The surface that this binder covered was a largely hydrophobic stretch of a bacterial Bro-N domain-containing protein. Aliphatic and aromatic side chains from helices and neighboring strands made up most of it, with a few polar and charged residues among them.

The target sequence was: MSNDIKLFEGNQIRSSWDNEKEEWYFSIVDIIGVLTDSKDSGAYWRKLKQRLKEEGSEVVTFCHVLKLKSPKDGKMYKTDVAS

The starting design, a minibinder of 69 residues, was: SSEEELRELVSEIREALKELLEKGLSKEEALSLVKRIARQYSGFSPVVLVILIRAFIDRYSELQRRRRQ

Predicted structure:
């Protein structure tokens, strides 16, 4: 039995506009969730982030933390974001 | 790097994933294609592009494994 590629429709990537930098910042776990199965995208990101740090990758310096509203319960949570 | 630009990039990656699975291309060929797509969107930070590329490759590998079962 084969599964078709099931991608989320609608806007599930949370964003925030930064007036000072004039840039959109996007929730990293939401980006991951669009491309992966509906497992734990937070766990995926935590593993990837740690691996990038261990490799000495400079890309993690582009990550920031913002409080974003969760679509699941409406509460605000600290969320890694990037432009 | 607008919200619309990100949606377009994700949509192109999704479509590329479908075609690559149908053609059965190697992981290396799939990686090359998604990198070319991502380079068309110069407004994103390197970490966003790395995440998209890595998530794509992981998803592609997972779906190839499932199709062999």

Every structure here was computed, and every verdict on binding came from a prediction about the interface rather than a measurement.

The binder's first helix lay against target Ile13, Phe26, Val34 and Leu35. Its third helix ran from target Phe62 past Ile31 to Tyr44, and just before that helix, binder Ser45 made a backbone hydrogen bond with target Ser83. Each round made one or more substitutions in the parent sequence, meaning the best design up to that point.

The first round tried L52E, at a third-helix leucine that rested on target Ile31 and Leu35. The resulting complex was predicted to be far looser than with the parent sequence. No reliable binding pose emerged, probably because a carboxylate is costly to bury against hydrophobic side chains. The leucine stayed.

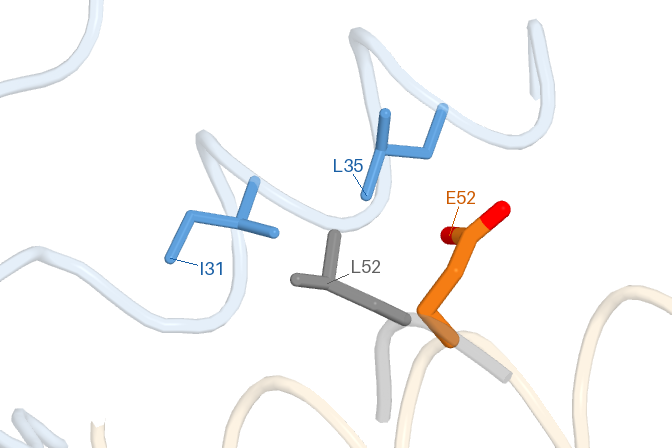
L52E is shown beside target Ile31 and Leu35, with the old side chain in gray, the new one in orange and target residues in blue. These views use one predicted model apiece and draw its polar contacts as dashes; the text goes by what most predictions agree on, which may be fewer bonds.

V10L lengthened a first-helix valine that touched target Val34. Its predicted effect on binding was favorable. Leu10 reached target Leu35 as well as Val34, suggesting that the extra carbon filled spare hydrophobic space. Elsewhere, binder Val50 gained contact with target Leu52 and Val59, and binder Arg54 formed a salt bridge with target Glu55. V10L entered the parent sequence.

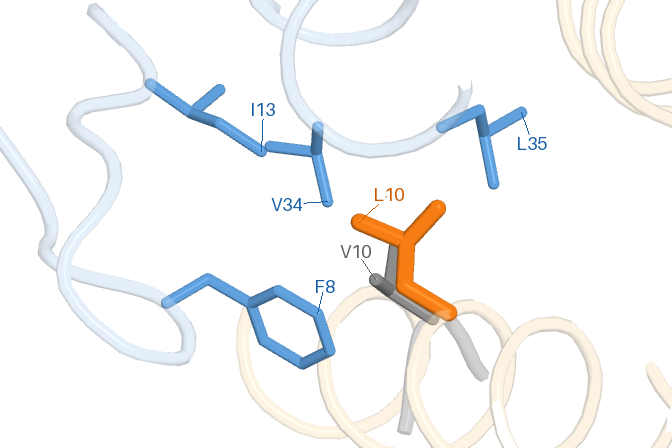
V10L is shown with target Phe8, Ile13, Val34 and Leu35.

The next round combined L6V, P46G and R59H. Binder Leu6 had lain against target Ile13 and Phe26, and Pro46 against target Val59 and Phe62, while Arg59 touched target Thr36 and paired with Asp37. In the prediction, the variant seemed to bind far less strongly, and it was discarded. It could not be placed with confidence. A shorter hydrophobic side chain, a more flexible helix start and a lost salt bridge were all possible causes.

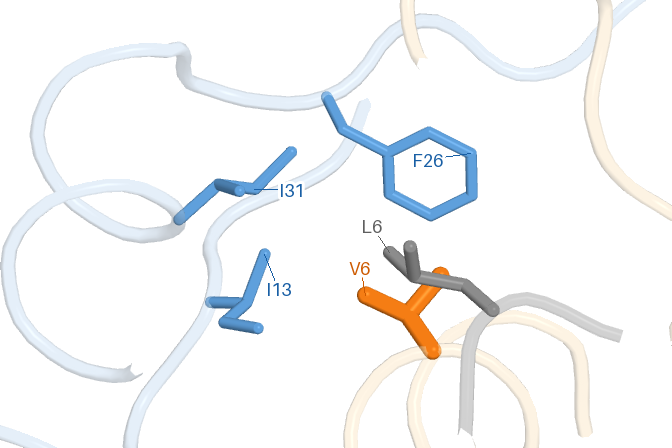
L6V is shown with target Ile13, Phe26 and Ile31.

D58A removed a third-helix aspartate that both leaned on target Tyr44 and hydrogen-bonded to it. Computed affinity turned out much lower. Ala58 only grazed the tyrosine, and a methyl group cannot accept a hydrogen bond, so this polar contact appeared to be an important anchor. Asp58 was retained.

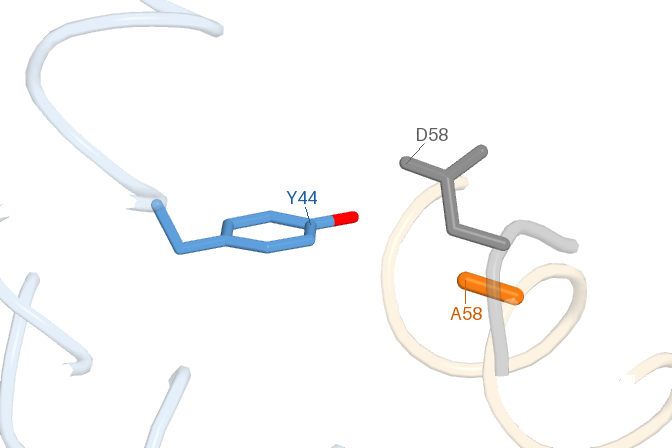
D58A is shown next to target Tyr44.

L6Q put an amide where the binder's leucine met target Ile13 and Phe26. The variant's modelled engagement with the target faded sharply, and Leu6 stayed. No dependable pose was found. Glutamine is close to leucine in size, which pointed to its polarity as the likely problem on this greasy strand surface.

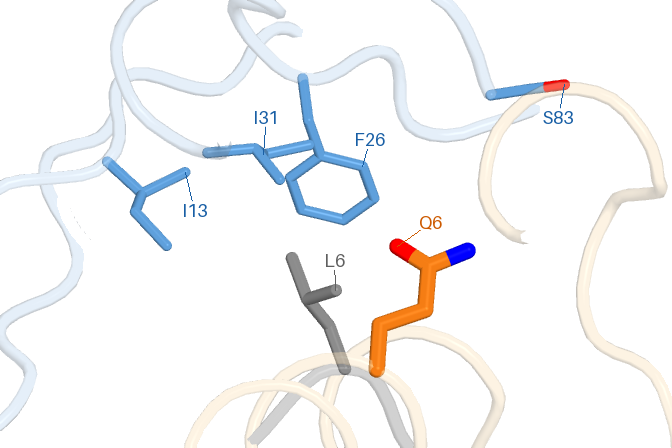
L6Q is shown with target Ile13, Phe26, Ile31 and Ser83.

F44E, V47P and L52Y came together. Binder Phe44, in the loop, had only brushed target Ser83; Val47 had touched target Val59, Phe62 and Cys63; and Leu52 had covered target Ile31 and Leu35. The computed verdict was a probable impairment, and the set was dropped. Glu44 found no lasting partner, Pro47 kept only Phe62, and Tyr52 held both of the leucine's contacts. The binder shifted, bringing its Val48 against target Ile31 and Ser83 while its first helix lost contacts with target Phe26, Val34 and Leu35. That shift may have been the cost, though it could not be traced to one substitution.

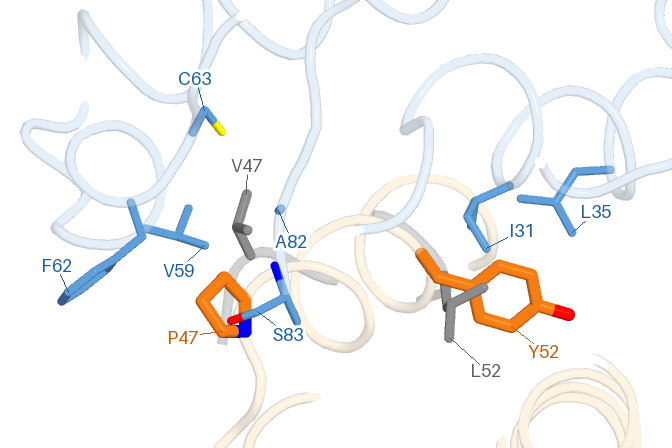
V47P and L52Y are shown with target Ile31, Leu35, Val59, Phe62 and Cys63.

Another round joined L6V, I51F and R59K. Binder Ile51 had nestled among target Ile28, Ile32 and Trp45, with Leu6 on target Ile13 and Phe26, and Arg59 on target Thr36 and Asp37. The complex was expected to be far looser, so the parent sequence stood. No convincing pose formed. The phenyl ring may have crowded the isoleucine's pocket, but L6V had also appeared in an earlier unfavorable set, and neither was tested alone.

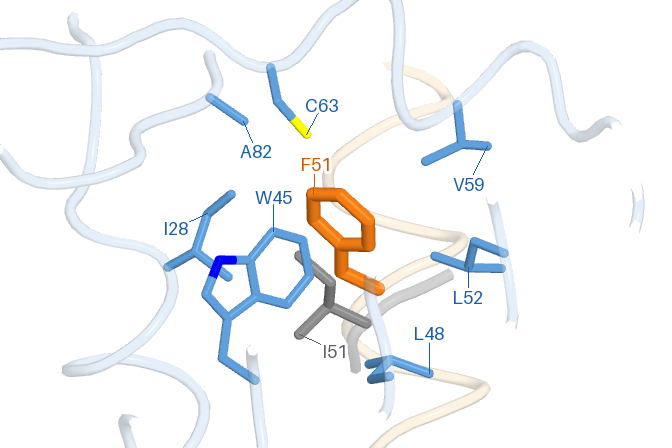
I51F is shown among target Ile28, Trp45, Leu48, Leu52 and Val59.

R54N shortened a third-helix arginine that touched target Leu48, formed a salt bridge with Glu55 and made a backbone hydrogen bond to Tyr44. The modelled effect on binding was favorable. Asn54 gave up the salt bridge, kept the other contacts and added a hydrogen bond to target Arg51. In the starting design the two arginines had lain close together, so a neutral amide plausibly replaced repulsion with attraction. R54N was carried forward.

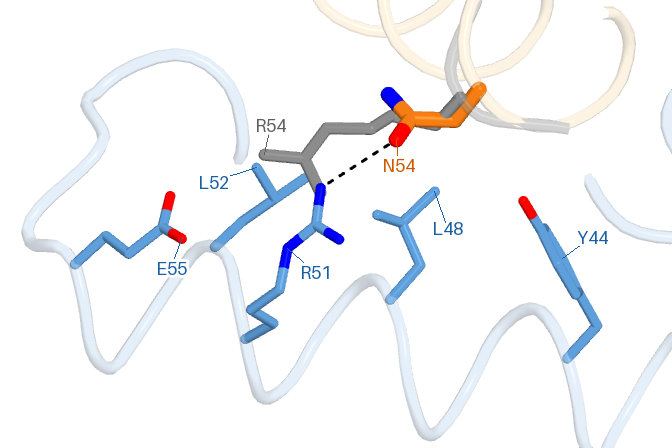
R54N is shown with target Tyr44, Leu48, Arg51 and Glu55.

S11Q altered a first-helix serine with no stable target contact. The variant was predicted to bind about as strongly as the parent sequence. Gln11 found no steady partner either, presumably because it faced mostly solvent, and it was not adopted.

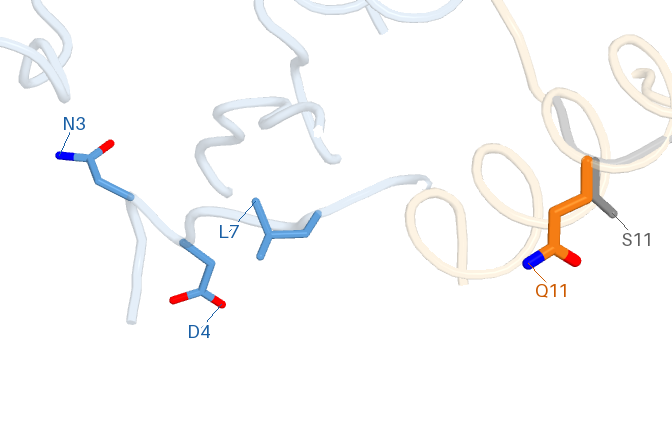
S11Q is shown with target Asn3, Asp4 and Leu7.

L6F placed an aromatic ring where the binder's leucine now touched target Ile13, Phe26 and Ile31. Predicted affinity came out much lower, and the leucine was kept. Phe6 met target Phe8 and Ile31 but left Ile13 and Phe26, and binder Leu52 lost its hold on Ile31. Taken with the glutamine result, this suggested that the position needed leucine's shape as well as its hydrophobicity.

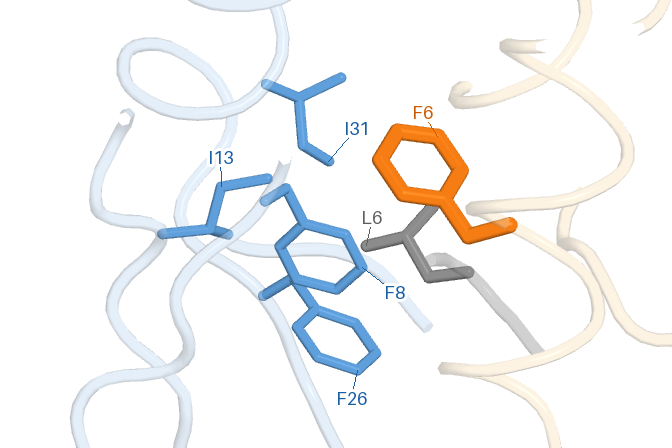
L6F is shown with target Phe8, Ile13, Phe26 and Ile31.

L52M exchanged the binder leucine lying on target Ile31 and Leu35 for an unbranched side chain. Modelled engagement with the target remained steady. Met52 touched the same residues, so the patch seemed to accept another nonpolar side chain of similar size, in contrast to glutamate. The parent sequence kept its leucine.

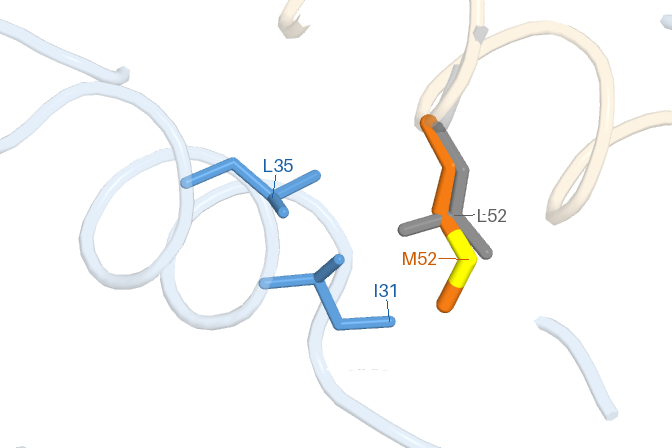
L52M is shown against target Ile31 and Leu35.

E3L, R14K and V47A were made together. Binder Glu3 had hydrogen-bonded to target Ser15 and rested on Phe26, Arg14 had bonded to the backbone of target Val34, and Val47 had touched target Val59, Phe62 and Cys63. The prediction was a probable improvement, and all three joined the parent sequence. Leu3 lay against target Lys6, Trp24 and Phe26; Lys14 formed a salt bridge with target Glu9 and touched Val34; and Ala47 kept only Phe62.

Binder Ile51 also reached target Leu48, and binder Arg59 bonded to the backbone of target Leu35, while some packing was lost, including that of binder Leu10 on Leu35. Better coverage of the aromatic strand residues and the new charge pair could each have helped, but their contributions were not separated.

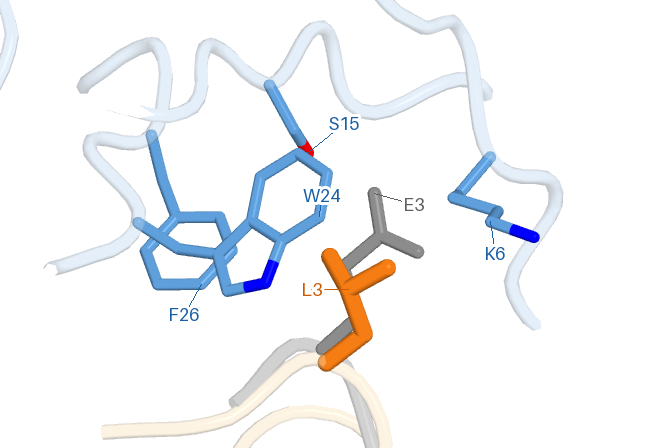
E3L is shown with target Lys6, Ser15, Trp24 and Phe26.

S2M, S11A and L21F changed the binder's periphery. Ser2 had skimmed target Trp24 and Phe26, Ser11 had just reached target Glu9, and Leu21 had no regular target contact. The complex was computed to be far looser, and the set was rejected. Met2 settled on Trp24, while Ala11 and Phe21 made no lasting contact. Among other rearrangements, binder Ala47 left target Phe62 and binder Lys14 paired with target Asp37. These mixed changes did not explain so large a drop.

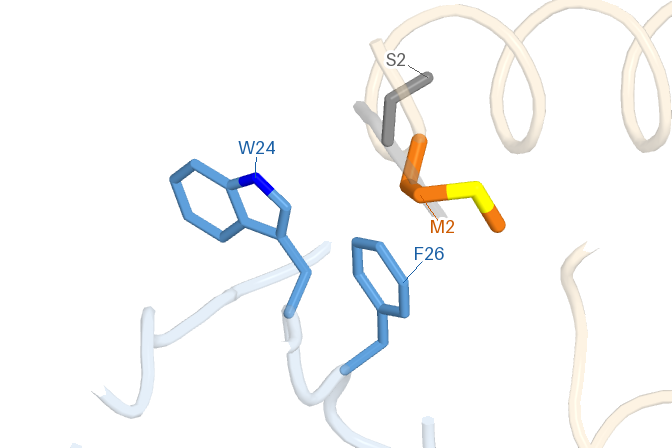
S2M is shown beside target Trp24 and Phe26.

F44W enlarged a binder loop residue that lightly touched target Phe26 and Ser83. Its predicted effect on binding was strongly detrimental. Trp44 sat more firmly on both, but despite some gains elsewhere, binder Leu3 lost target Trp24, and binder Ala55 and Arg59 lost hydrogen bonds to target Tyr44 and Leu35, respectively. The larger ring may have won local contact by unsettling the rest of the interface. Phe44 remained.

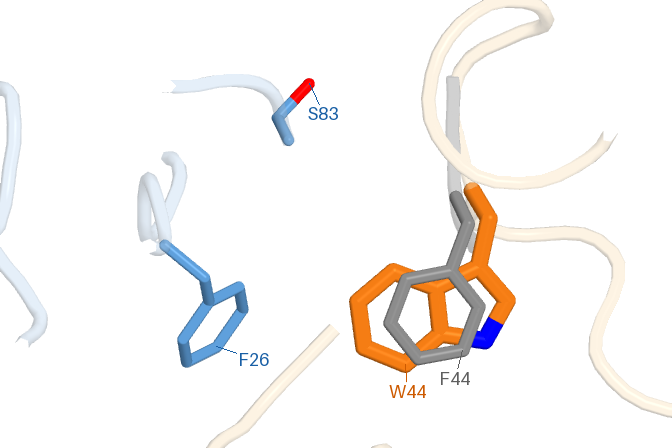
F44W is shown with target Phe26 and Ser83.

F56M replaced a third-helix phenylalanine that only grazed target Leu35. As modelled, the variant seemed to bind less strongly, and it was set aside. Met56 had no persistent target contact. Binder Leu10 regained target Leu35, but binder Ile13 lost it, and binder Leu52 left target Ile31. The ring may have braced the helices that presented these residues.

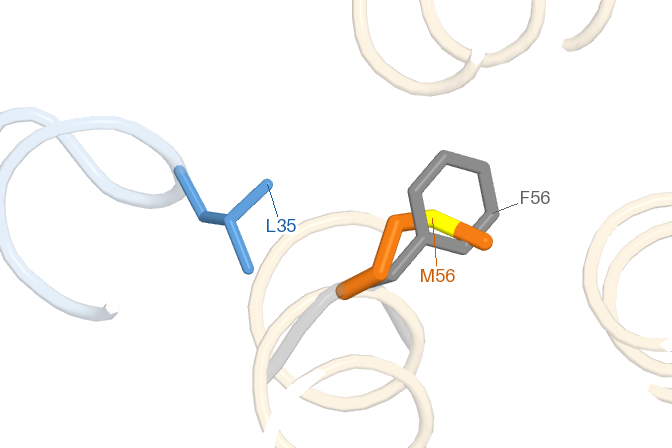
F56M is shown near target Leu35.

Y41F took the hydroxyl off a binder loop tyrosine that made no steady contact with the target. Computed affinity was essentially unchanged. Phe41 also stayed clear of the interface, which probably left the hydroxyl with little part to play, and the substitution was not taken up.

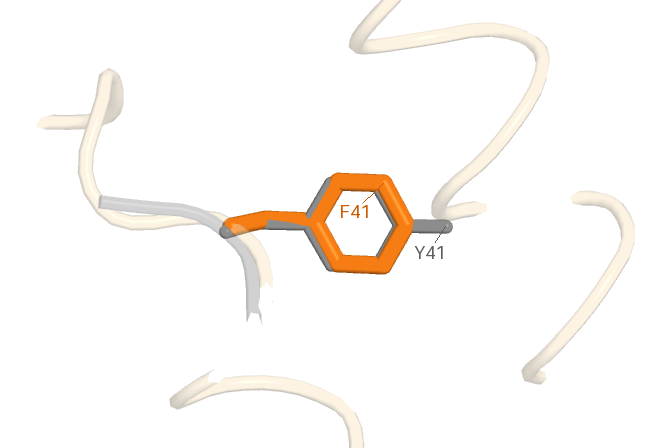
Y41F is shown with no target residue close enough to draw.

L10N, S45N and R59N introduced three asparagines. Binder Leu10 had touched target Phe8 and Val34, Ser45 had rested on target Phe62 and bonded to the backbone of Ser83, and Arg59 had bonded to the backbone of target Leu35. Predicted engagement faded greatly, and none was kept. Asn10 touched target Phe8 and Leu35 and hydrogen-bonded to Glu9. Asn45 bonded to Ser83 but lost the backbone pairing and Phe62, while Asn59 moved to target Thr36 and Asp37. Binder Leu3 and Leu6 also lost packing on the target's strands, so the new hydrogen bonds apparently did not repay the lost hydrophobic contact.

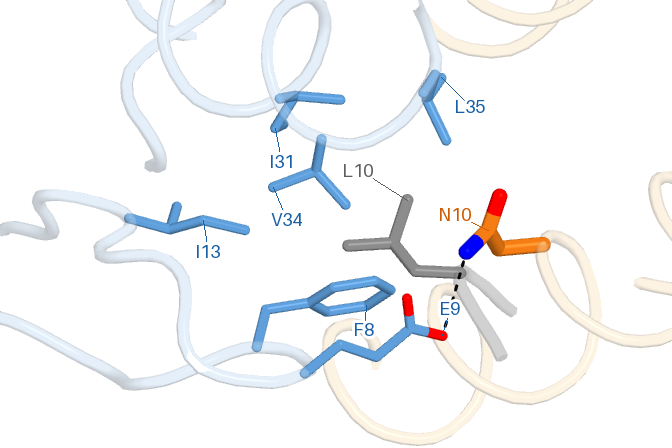
L10N is shown with target Phe8, Glu9, Val34 and Leu35.

The best design overall carried E3L, V10L, R14K, V47A and R54N. It had a confidently modelled interface and was predicted to bind far better than the starting design.

Its sequence was: SSLEELRELLSEIKEALKELLEKGLSKEEALSLVKRIARQYSGFSPAVLVILINAFIDRYSELQRRRRQ

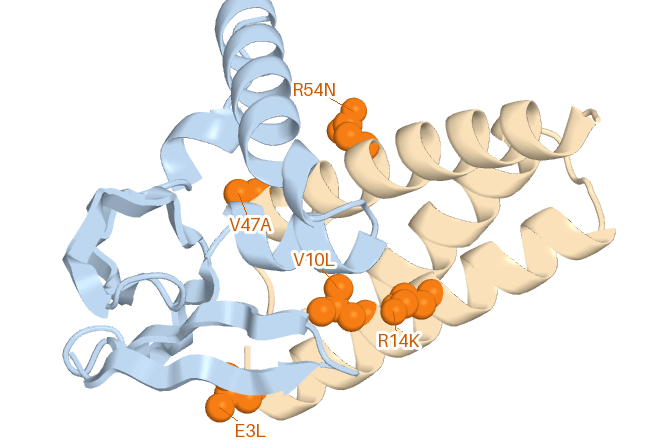
The whole final complex is shown with the target in pale blue, the binder in pale orange and the side chains that differ from the start as orange spheres.

On the binder's first helix, the predictions favored aliphatic side chains fitted to target Phe8, Ile13, Trp24, Phe26 and Val34. Leucine was preferred to glutamine or phenylalanine at position 6 and to valine at position 10. Binder Leu3, Lys14 near target Glu9, and the small Ala47 on the third helix were favored as a group.

Along the third helix, they favored leucine or methionine at position 52 over target Ile31, a neutral hydrogen-bonding residue at 54 beside target Arg51, and aspartate at 58 for target Tyr44. Binder Ile51 in its hydrophobic pocket and Ser45 against target Ser83 also carried the interface, though each was changed only alongside other positions. The predictions argued against charge at 52, polarity or extra bulk at 6, and alanine at 58. They also advised caution with binder Phe44 and Phe56, which hardly touched the target yet were costly to exchange for tryptophan and methionine, respectively.